Designing a nanobody against SpoVG

The target is SpoVG, a septation regulator from Oscillospiraceae. The binding site spans several strands, neighbouring loops and part of a helix, mixing hydrophobic and charged side chains.

Target sequence: MNITSIKIKKFATEGKMRAIASITIDDCFAIHDVKVIENNGKVFVAMPNKRLKDGTFKDVAHPINIETRKLIEDAVIEAYNNAEAEE

Starting nanobody: QVQLVESGGGLVQAGGSLRLSCAVSGRTSRIFAVGWFRQAPGKEREFVAGINLVFDNTYVADSAKGRFTISRDNAKNSVYLQMDSLKPEDTALYYCAARTFFSSDLRMSPREVGYWGQGTQVTVSS

Folding the sequences together gives this model.
């Protein structure tokens, strides 16, 4: 499985959400609304999710193993680090 | 690189209480959530409870809701499972589990776990 494209919008303003990304897998499958979050000096990736009626959250598109999780997260973080902020 | 050590298991009568502890050591900055699973003889490993280490929100599975509470002590790098109103059906080997990625979805599956503890036995007699 290969990440074949990443489109990223990096935010210039302060806040925990630093960027939103769209990724394309194997030139045939797109995932939108992948988030880059910063909290207490840590930068990490959150997969798209929805809020349930009981106030909890459920991921709607996500890796189901650690290897795939790392592959996606590393690619998104690299794109985030190389991107210029948009105002 | 991360070690999880459970303690606090044992034999208890139905209606009793136990508190499980999971000591987390090593590269703890890579841990985003900790959870508890259990496995009874002849059954699959079942998610019990989880805590998000970034935002401290928690989730308890329906089978344990109202009876079990998950909490943490950040200073001691420890996570606790308080088990009250224990039933014979709670008899199982209890595992501490660590997740090395962020998600607001606290329902863990075994395939998402990066590190497992060795387990602690809880036996509830009728």
């Amino acid at each position: 499985m290969n990440i074949t494209s990443i489109k990223i919008k990096k935010f210039a303003t302060e806040g925990k959400m630093r960027a939103i990304a769209s990724i394309t897998i194997d030139d045939c499958f797109a995932i939108h609304d992948v988030k880059v979050i910063e909290n207490n000096g840590k930068v990490f990736v959150a997969m798209p999710n929805k809020r349930l009626k009981d106030g909890t959250f459920k991921d709607v598109a996500h890796p189901i193993n650690i290897e795939t999780r790392k592959l996606i997260e590393d690619a998104v973080i690299e794109a985030y680090n190389n991107a210029e902020a948009e105002e | 690189q991360v070690q999880l050590v459970e303690s606090g298991g044992g034999l208890v009568q139905a209606g009793g209480s136990l508190r499980l502890s999971c000591a987390v050591s090593g590269r703890t900055s890579r841990i985003f959530a900790v959870g508890w699973f259990r496995q009874a003889p002849g059954k699959e490993r079942e998610f019990v409870a989880g805590i998000n280490l970034v935002f401290d929100n928690t989730y308890v599975a329906d089978s344990a809701k109202g009876r079990f509470t998950i909490s943490r002590d950040n200073a001691k790098n420890s996570v606790y499972l308080q088990m009250d109103s224990l039933k014979p059906e709670d008899t199982a080997l209890y595992y501490c589990a660590a997740r090395t990625f962020f998600s607001s979805d606290l329902r863990m599956s075994p395939r998402e776990v990066g590190y497992w503890g060795q387990g602690t036995q809880v036996t509830v007699s009728s």

Residues are numbered sequentially along each chain, without an antibody scheme. Every structure and every shift in binding here comes from computation, with no measurement to confirm it.

The nanobody initially meets target K42 and F44 with CDR1, N39 and T56 with CDR2, and F44, A46, T56 through D59, I66 and R69 with CDR3. All substitutions are in the nanobody, and each variant is compared with the parent sequence, the best design so far.

Problem: What does V54→G + S103→P do?

Solution: The pair is expected to reduce affinity sharply. In the parent, V54 in CDR2 rests against target N39, and S103 in CDR3 hydrogen-bonds to target D59. Glycine removes a side chain, while proline removes a hydroxyl and constrains the backbone. The variant cannot be placed reliably, and either substitution could be responsible.

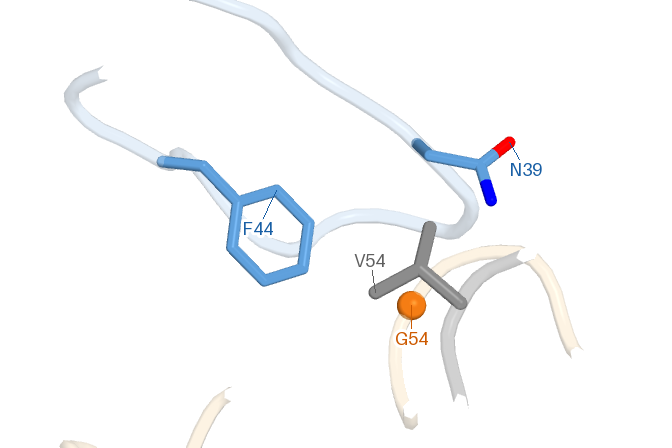
V54→G near target N39 and F44, with the old side chain gray, the new one orange and target residues blue. Here and below, any dashes link polar atoms that lie close in one sampled model; the description keeps to bonds found in a majority of the models.

Problem: How does F102→A + R107→N fare?

Solution: A large loss of affinity is expected. Within CDR3, F102 lies against target F44 and A46, and R107 hydrogen-bonds to target T56. Both replacements are shorter and may fall short of those partners, but no dependable binding mode emerges to show it.

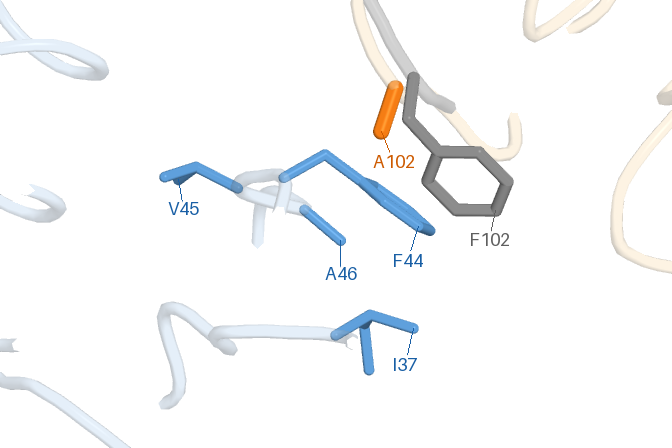
F102→A beside target F44, V45 and A46.

Problem: What follows from V113→I?

Solution: This substitution is expected to enhance affinity, and the variant becomes the parent sequence. Either side chain at this CDR3 position only grazes target I66. Elsewhere, binder D105 gains contact with target D59, while binder F32 loses target K42. The extra carbon may adjust the loop, though the contacts offer no clear explanation.

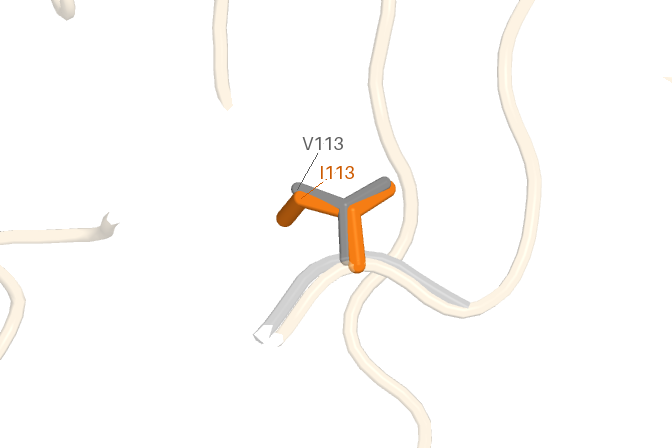
V113→I, with no target residue near enough to draw.

Problem: What happens with F102→V?

Solution: Affinity is expected to fall steeply, and the complex has no reliable arrangement. Valine is hydrophobic but probably too small to replace a ring spanning target F44 and A46.

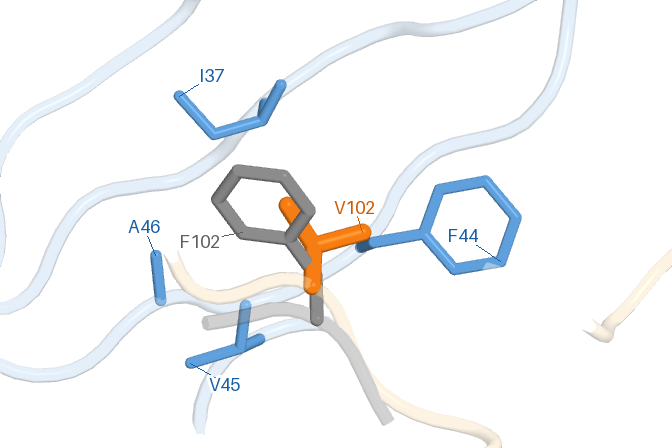
F102→V beside target F44, V45 and A46.

Problem: What is the effect of F32→H in CDR1?

Solution: It is expected to reduce affinity greatly. Both rings touch target F44, so the contacts alone do not explain the loss. Histidine, smaller and more polar, may be a poorer partner for that hydrophobic side chain.

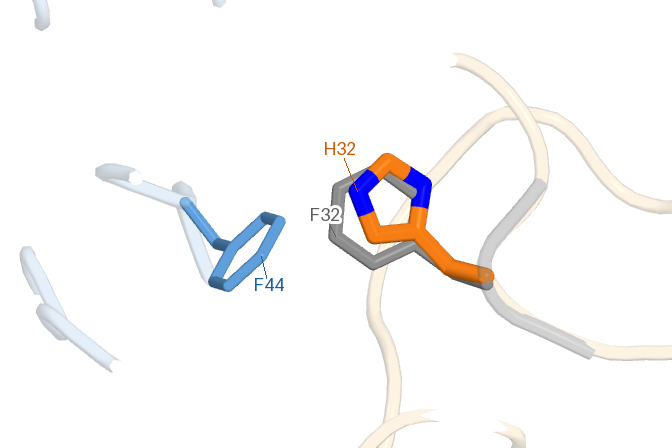
F32→H next to target F44.

Problem: How does F102→R compare with the parent?

Solution: Much weaker binding is expected, with no trustworthy placement on the target. Arginine has length, but its charged, flexible side chain plausibly suits target F44 and A46 less than phenylalanine does.

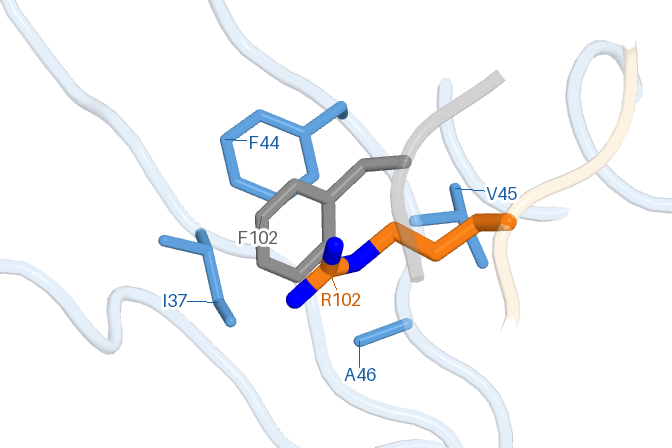
F102→R beside target F44, V45 and A46.

Problem: What comes of F101→Y + I113→V?

Solution: Together they are expected to reduce affinity. Either ring at CDR3 position 101 leans on target R69, and position 113 still skims target I66. Binder F32 regains target K42, but binder D105 loses its contacts with target D59. Because the pair undoes an earlier gain, tyrosine cannot be singled out.

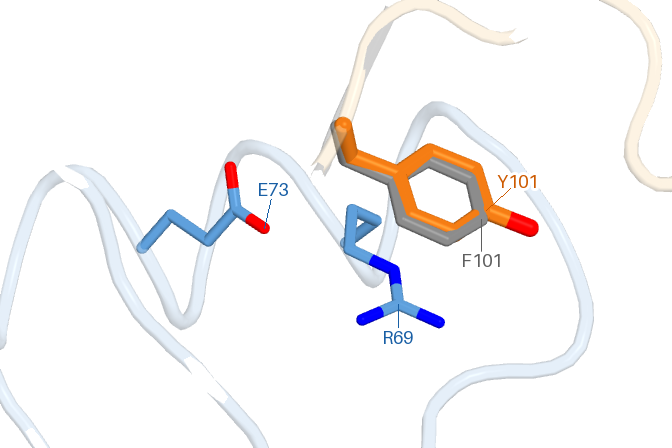
F101→Y near target R69 and E73.

Problem: What does F102→Y + E112→D change?

Solution: Affinity is expected to stay about level, and the parent is retained. Tyrosine keeps the contacts with target F44 and A46. In CDR3, the shorter aspartate gives up the salt bridge from E112 to target R69. This suggests that another aromatic is tolerated and the bridge is dispensable, although opposing effects could cancel.

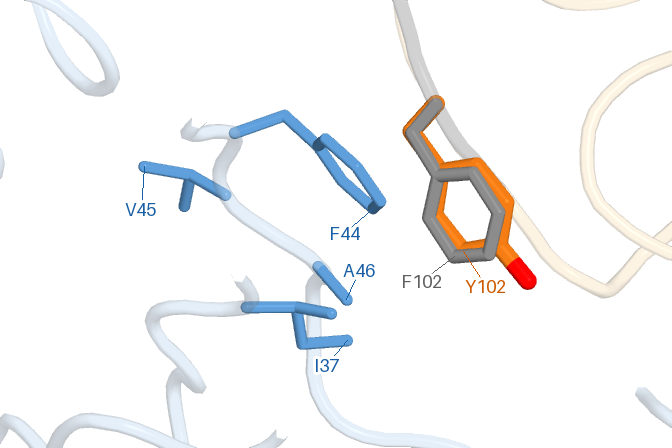
F102→Y beside target F44, V45 and A46.

Problem: Where does S103→N + D105→F lead?

Solution: It is expected to reduce affinity severely. S103 normally hydrogen-bonds to target D59, while its CDR3 neighbour D105 lies along target F57, K58 and D59 and bonds to the D59 backbone. Larger side chains may disrupt this polar fit, but the variant's position is too uncertain to tell which matters.

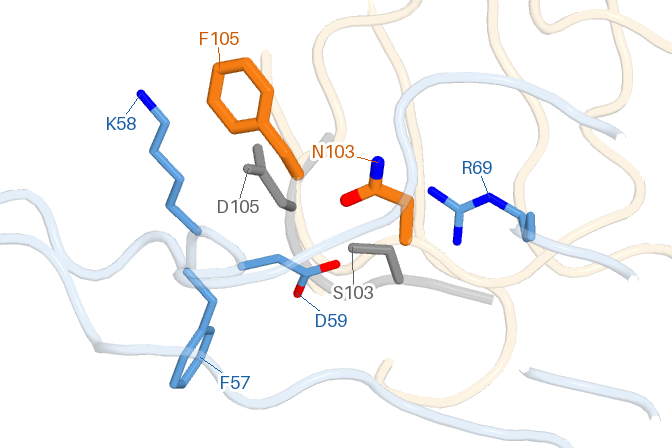
S103→N + D105→F near target F57, K58, D59 and R69.

Problem: What about D105→Q alone?

Solution: Again, a large drop in affinity is expected. Glutamine removes a negative charge close to target D59, yet keeps only the K58 contact. Binder R107 also loses its hydrogen bonds to target T56 and the F57 backbone, and new ones from binder S104 to target N49 and D59 do not compensate. Aspartate's fit apparently outweighs any repulsion.

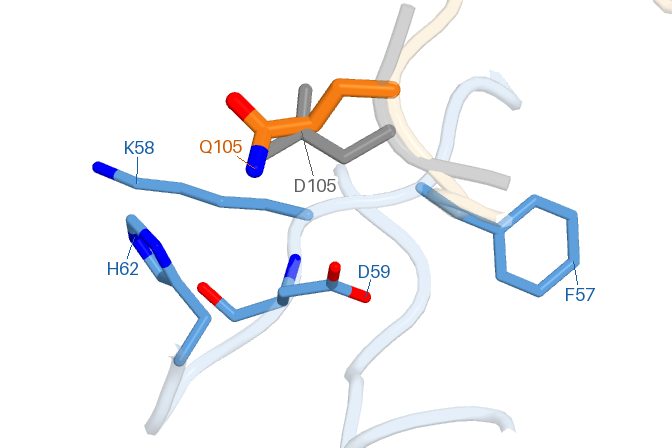
D105→Q near target F57, K58, D59 and H62.

Problem: How does S103→A + R107→F perform?

Solution: The combination is expected to weaken binding considerably. Alanine cannot make serine's hydrogen bond to target D59. Phenylalanine finds no lasting partner, whereas R107 in this parent forms a salt bridge with target D54 and hydrogen bonds to T56 and the F57 backbone. Binder D105 also loses contacts. Both substitutions strip out polar groups, so their effects cannot be separated.

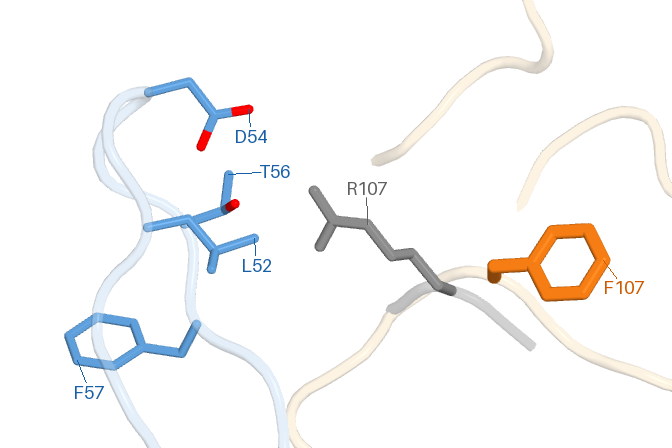
R107→F near target L52, D54, T56 and F57.

Problem: What results from I31→L in CDR1?

Solution: No appreciable change in affinity is expected, so the parent stays. Both isomers merely brush target K42, which probably leaves little to gain or lose.

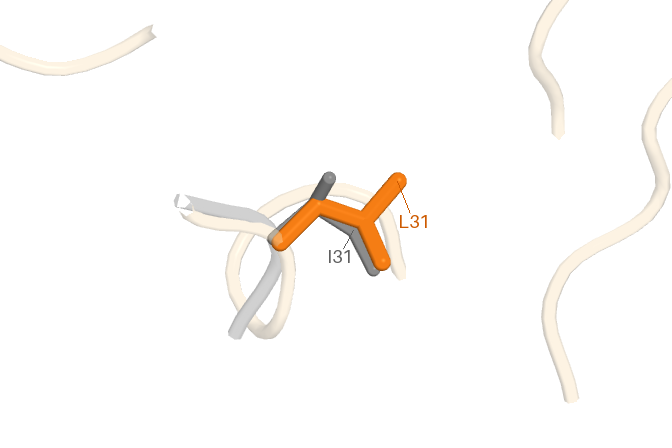
I31→L, with no target residue near enough to draw.

Problem: What does R111→Q + E112→F do in CDR3?

Solution: Lower affinity is expected. Glutamine loses arginine's contact with target I64, and phenylalanine trades the R69 salt bridge for contact with target H62 and I64. The ring may fit poorly, or the lost arginine may matter; this pair cannot distinguish them.

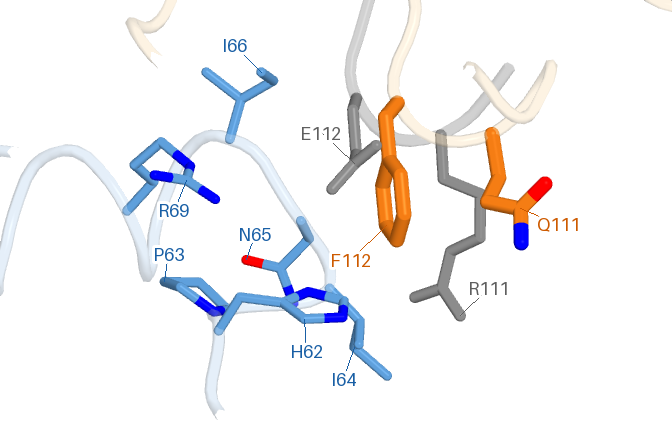
R111→Q + E112→F near target H62, I64, N65 and R69.

Problem: How does R107→H turn out?

Solution: This substitution is expected to reduce affinity. Histidine, shorter and mostly neutral, keeps none of arginine's bonds to target D54, T56 and F57, and binder D105 loses its hydrogen bond to the target D59 backbone. Arginine's reach and charge likely help secure this stretch of CDR3.

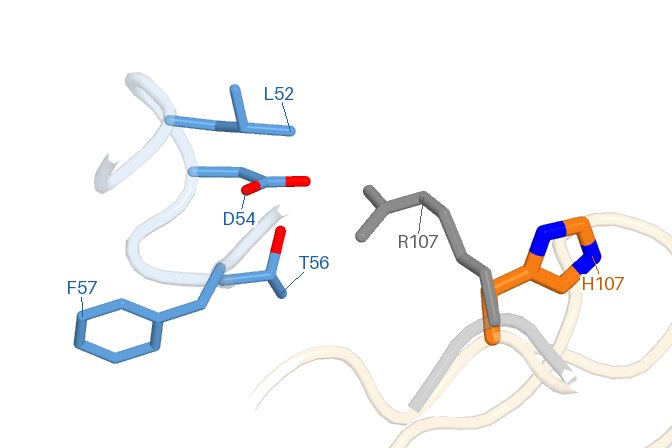
R107→H near target L52, D54, T56 and F57.

Problem: What is the effect of V54→I + E112→I?

Solution: The pair is expected to enhance affinity, and both substitutions enter the parent sequence. I54 keeps target N39 and also reaches F44. I112 gives up the R69 salt bridge and settles against target I64 and N65. Binder F32 regains target K42, and binder F102 adds a backbone hydrogen bond to target R69. Broader hydrophobic contact is a plausible cause, but neither substitution is tested alone.

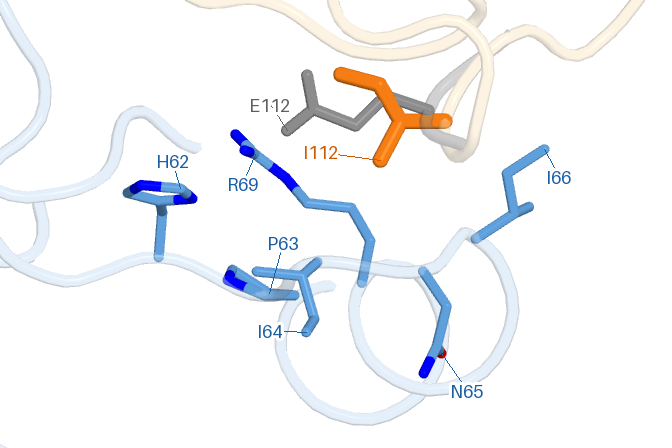
E112→I near target H62, I64, N65 and R69.

Problem: What happens with R111→N?

Solution: Affinity is expected to be essentially unchanged, and the parent is kept. Arginine now only skirts target I64, and asparagine makes similarly faint contact with I64, N65 and I66. The position seems peripheral in this parent.

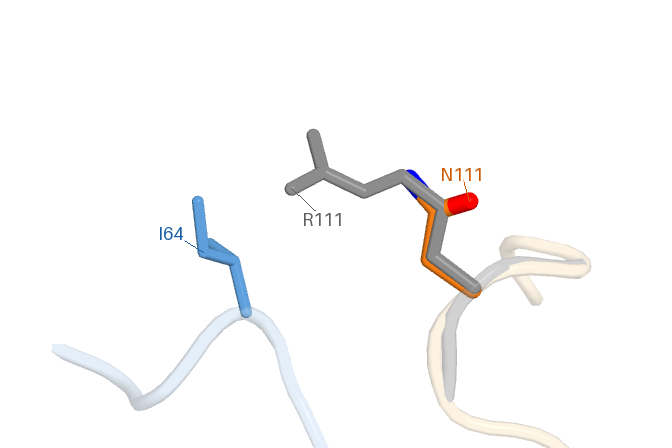
R111→N near target I64.

Problem: How does F102→I fare?

Solution: It is expected to reduce affinity substantially. Isoleucine retains target F44 but loses A46 and the backbone hydrogen bond to R69. Binder S29 and F32 also let go of target K42. A branched side chain apparently cannot stand in for a flat ring here.

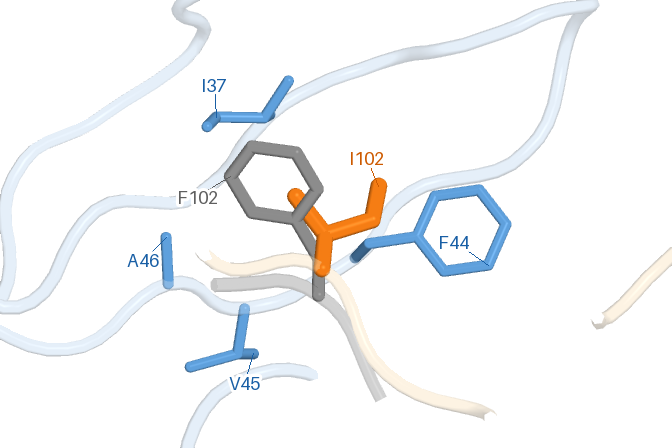
F102→I beside target F44, V45 and A46.

The best design overall carries V54→I + E112→I + V113→I. It is expected to bind far more strongly than the starting nanobody, and its modelled interface is moderately confident.

Final sequence: QVQLVESGGGLVQAGGSLRLSCAVSGRTSRIFAVGWFRQAPGKEREFVAGINLIFDNTYVADSAKGRFTISRDNAKNSVYLQMDSLKPEDTALYYCAARTFFSSDLRMSPRIIGYWGQGTQVTVSS

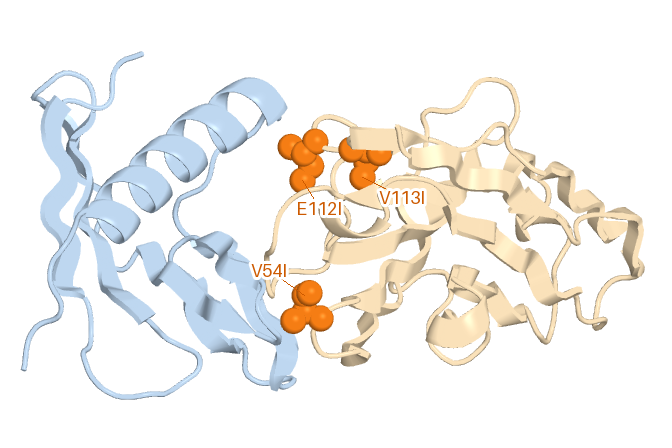
The final complex, with the target pale blue, the nanobody pale orange and the changed side chains as orange spheres.

Against this target, the predictions favor phenylalanine at binder positions 32 and 102, both touching target F44, with tyrosine a possible alternative at 102. Along target D54 through D59, they favor aspartate at 105, arginine at 107 and, less certainly, serine at 103. Isoleucine is favored at 113, and jointly at 54 and 112, where it meets target F44 and I64 respectively. Binder positions 31 and 111 appear more forgiving, and the salt bridge to target R69 seems optional. The predictions argue against non-aromatic residues at 102, histidine at 32, and replacements at 105 or 107 that break their hydrogen bonds to the target.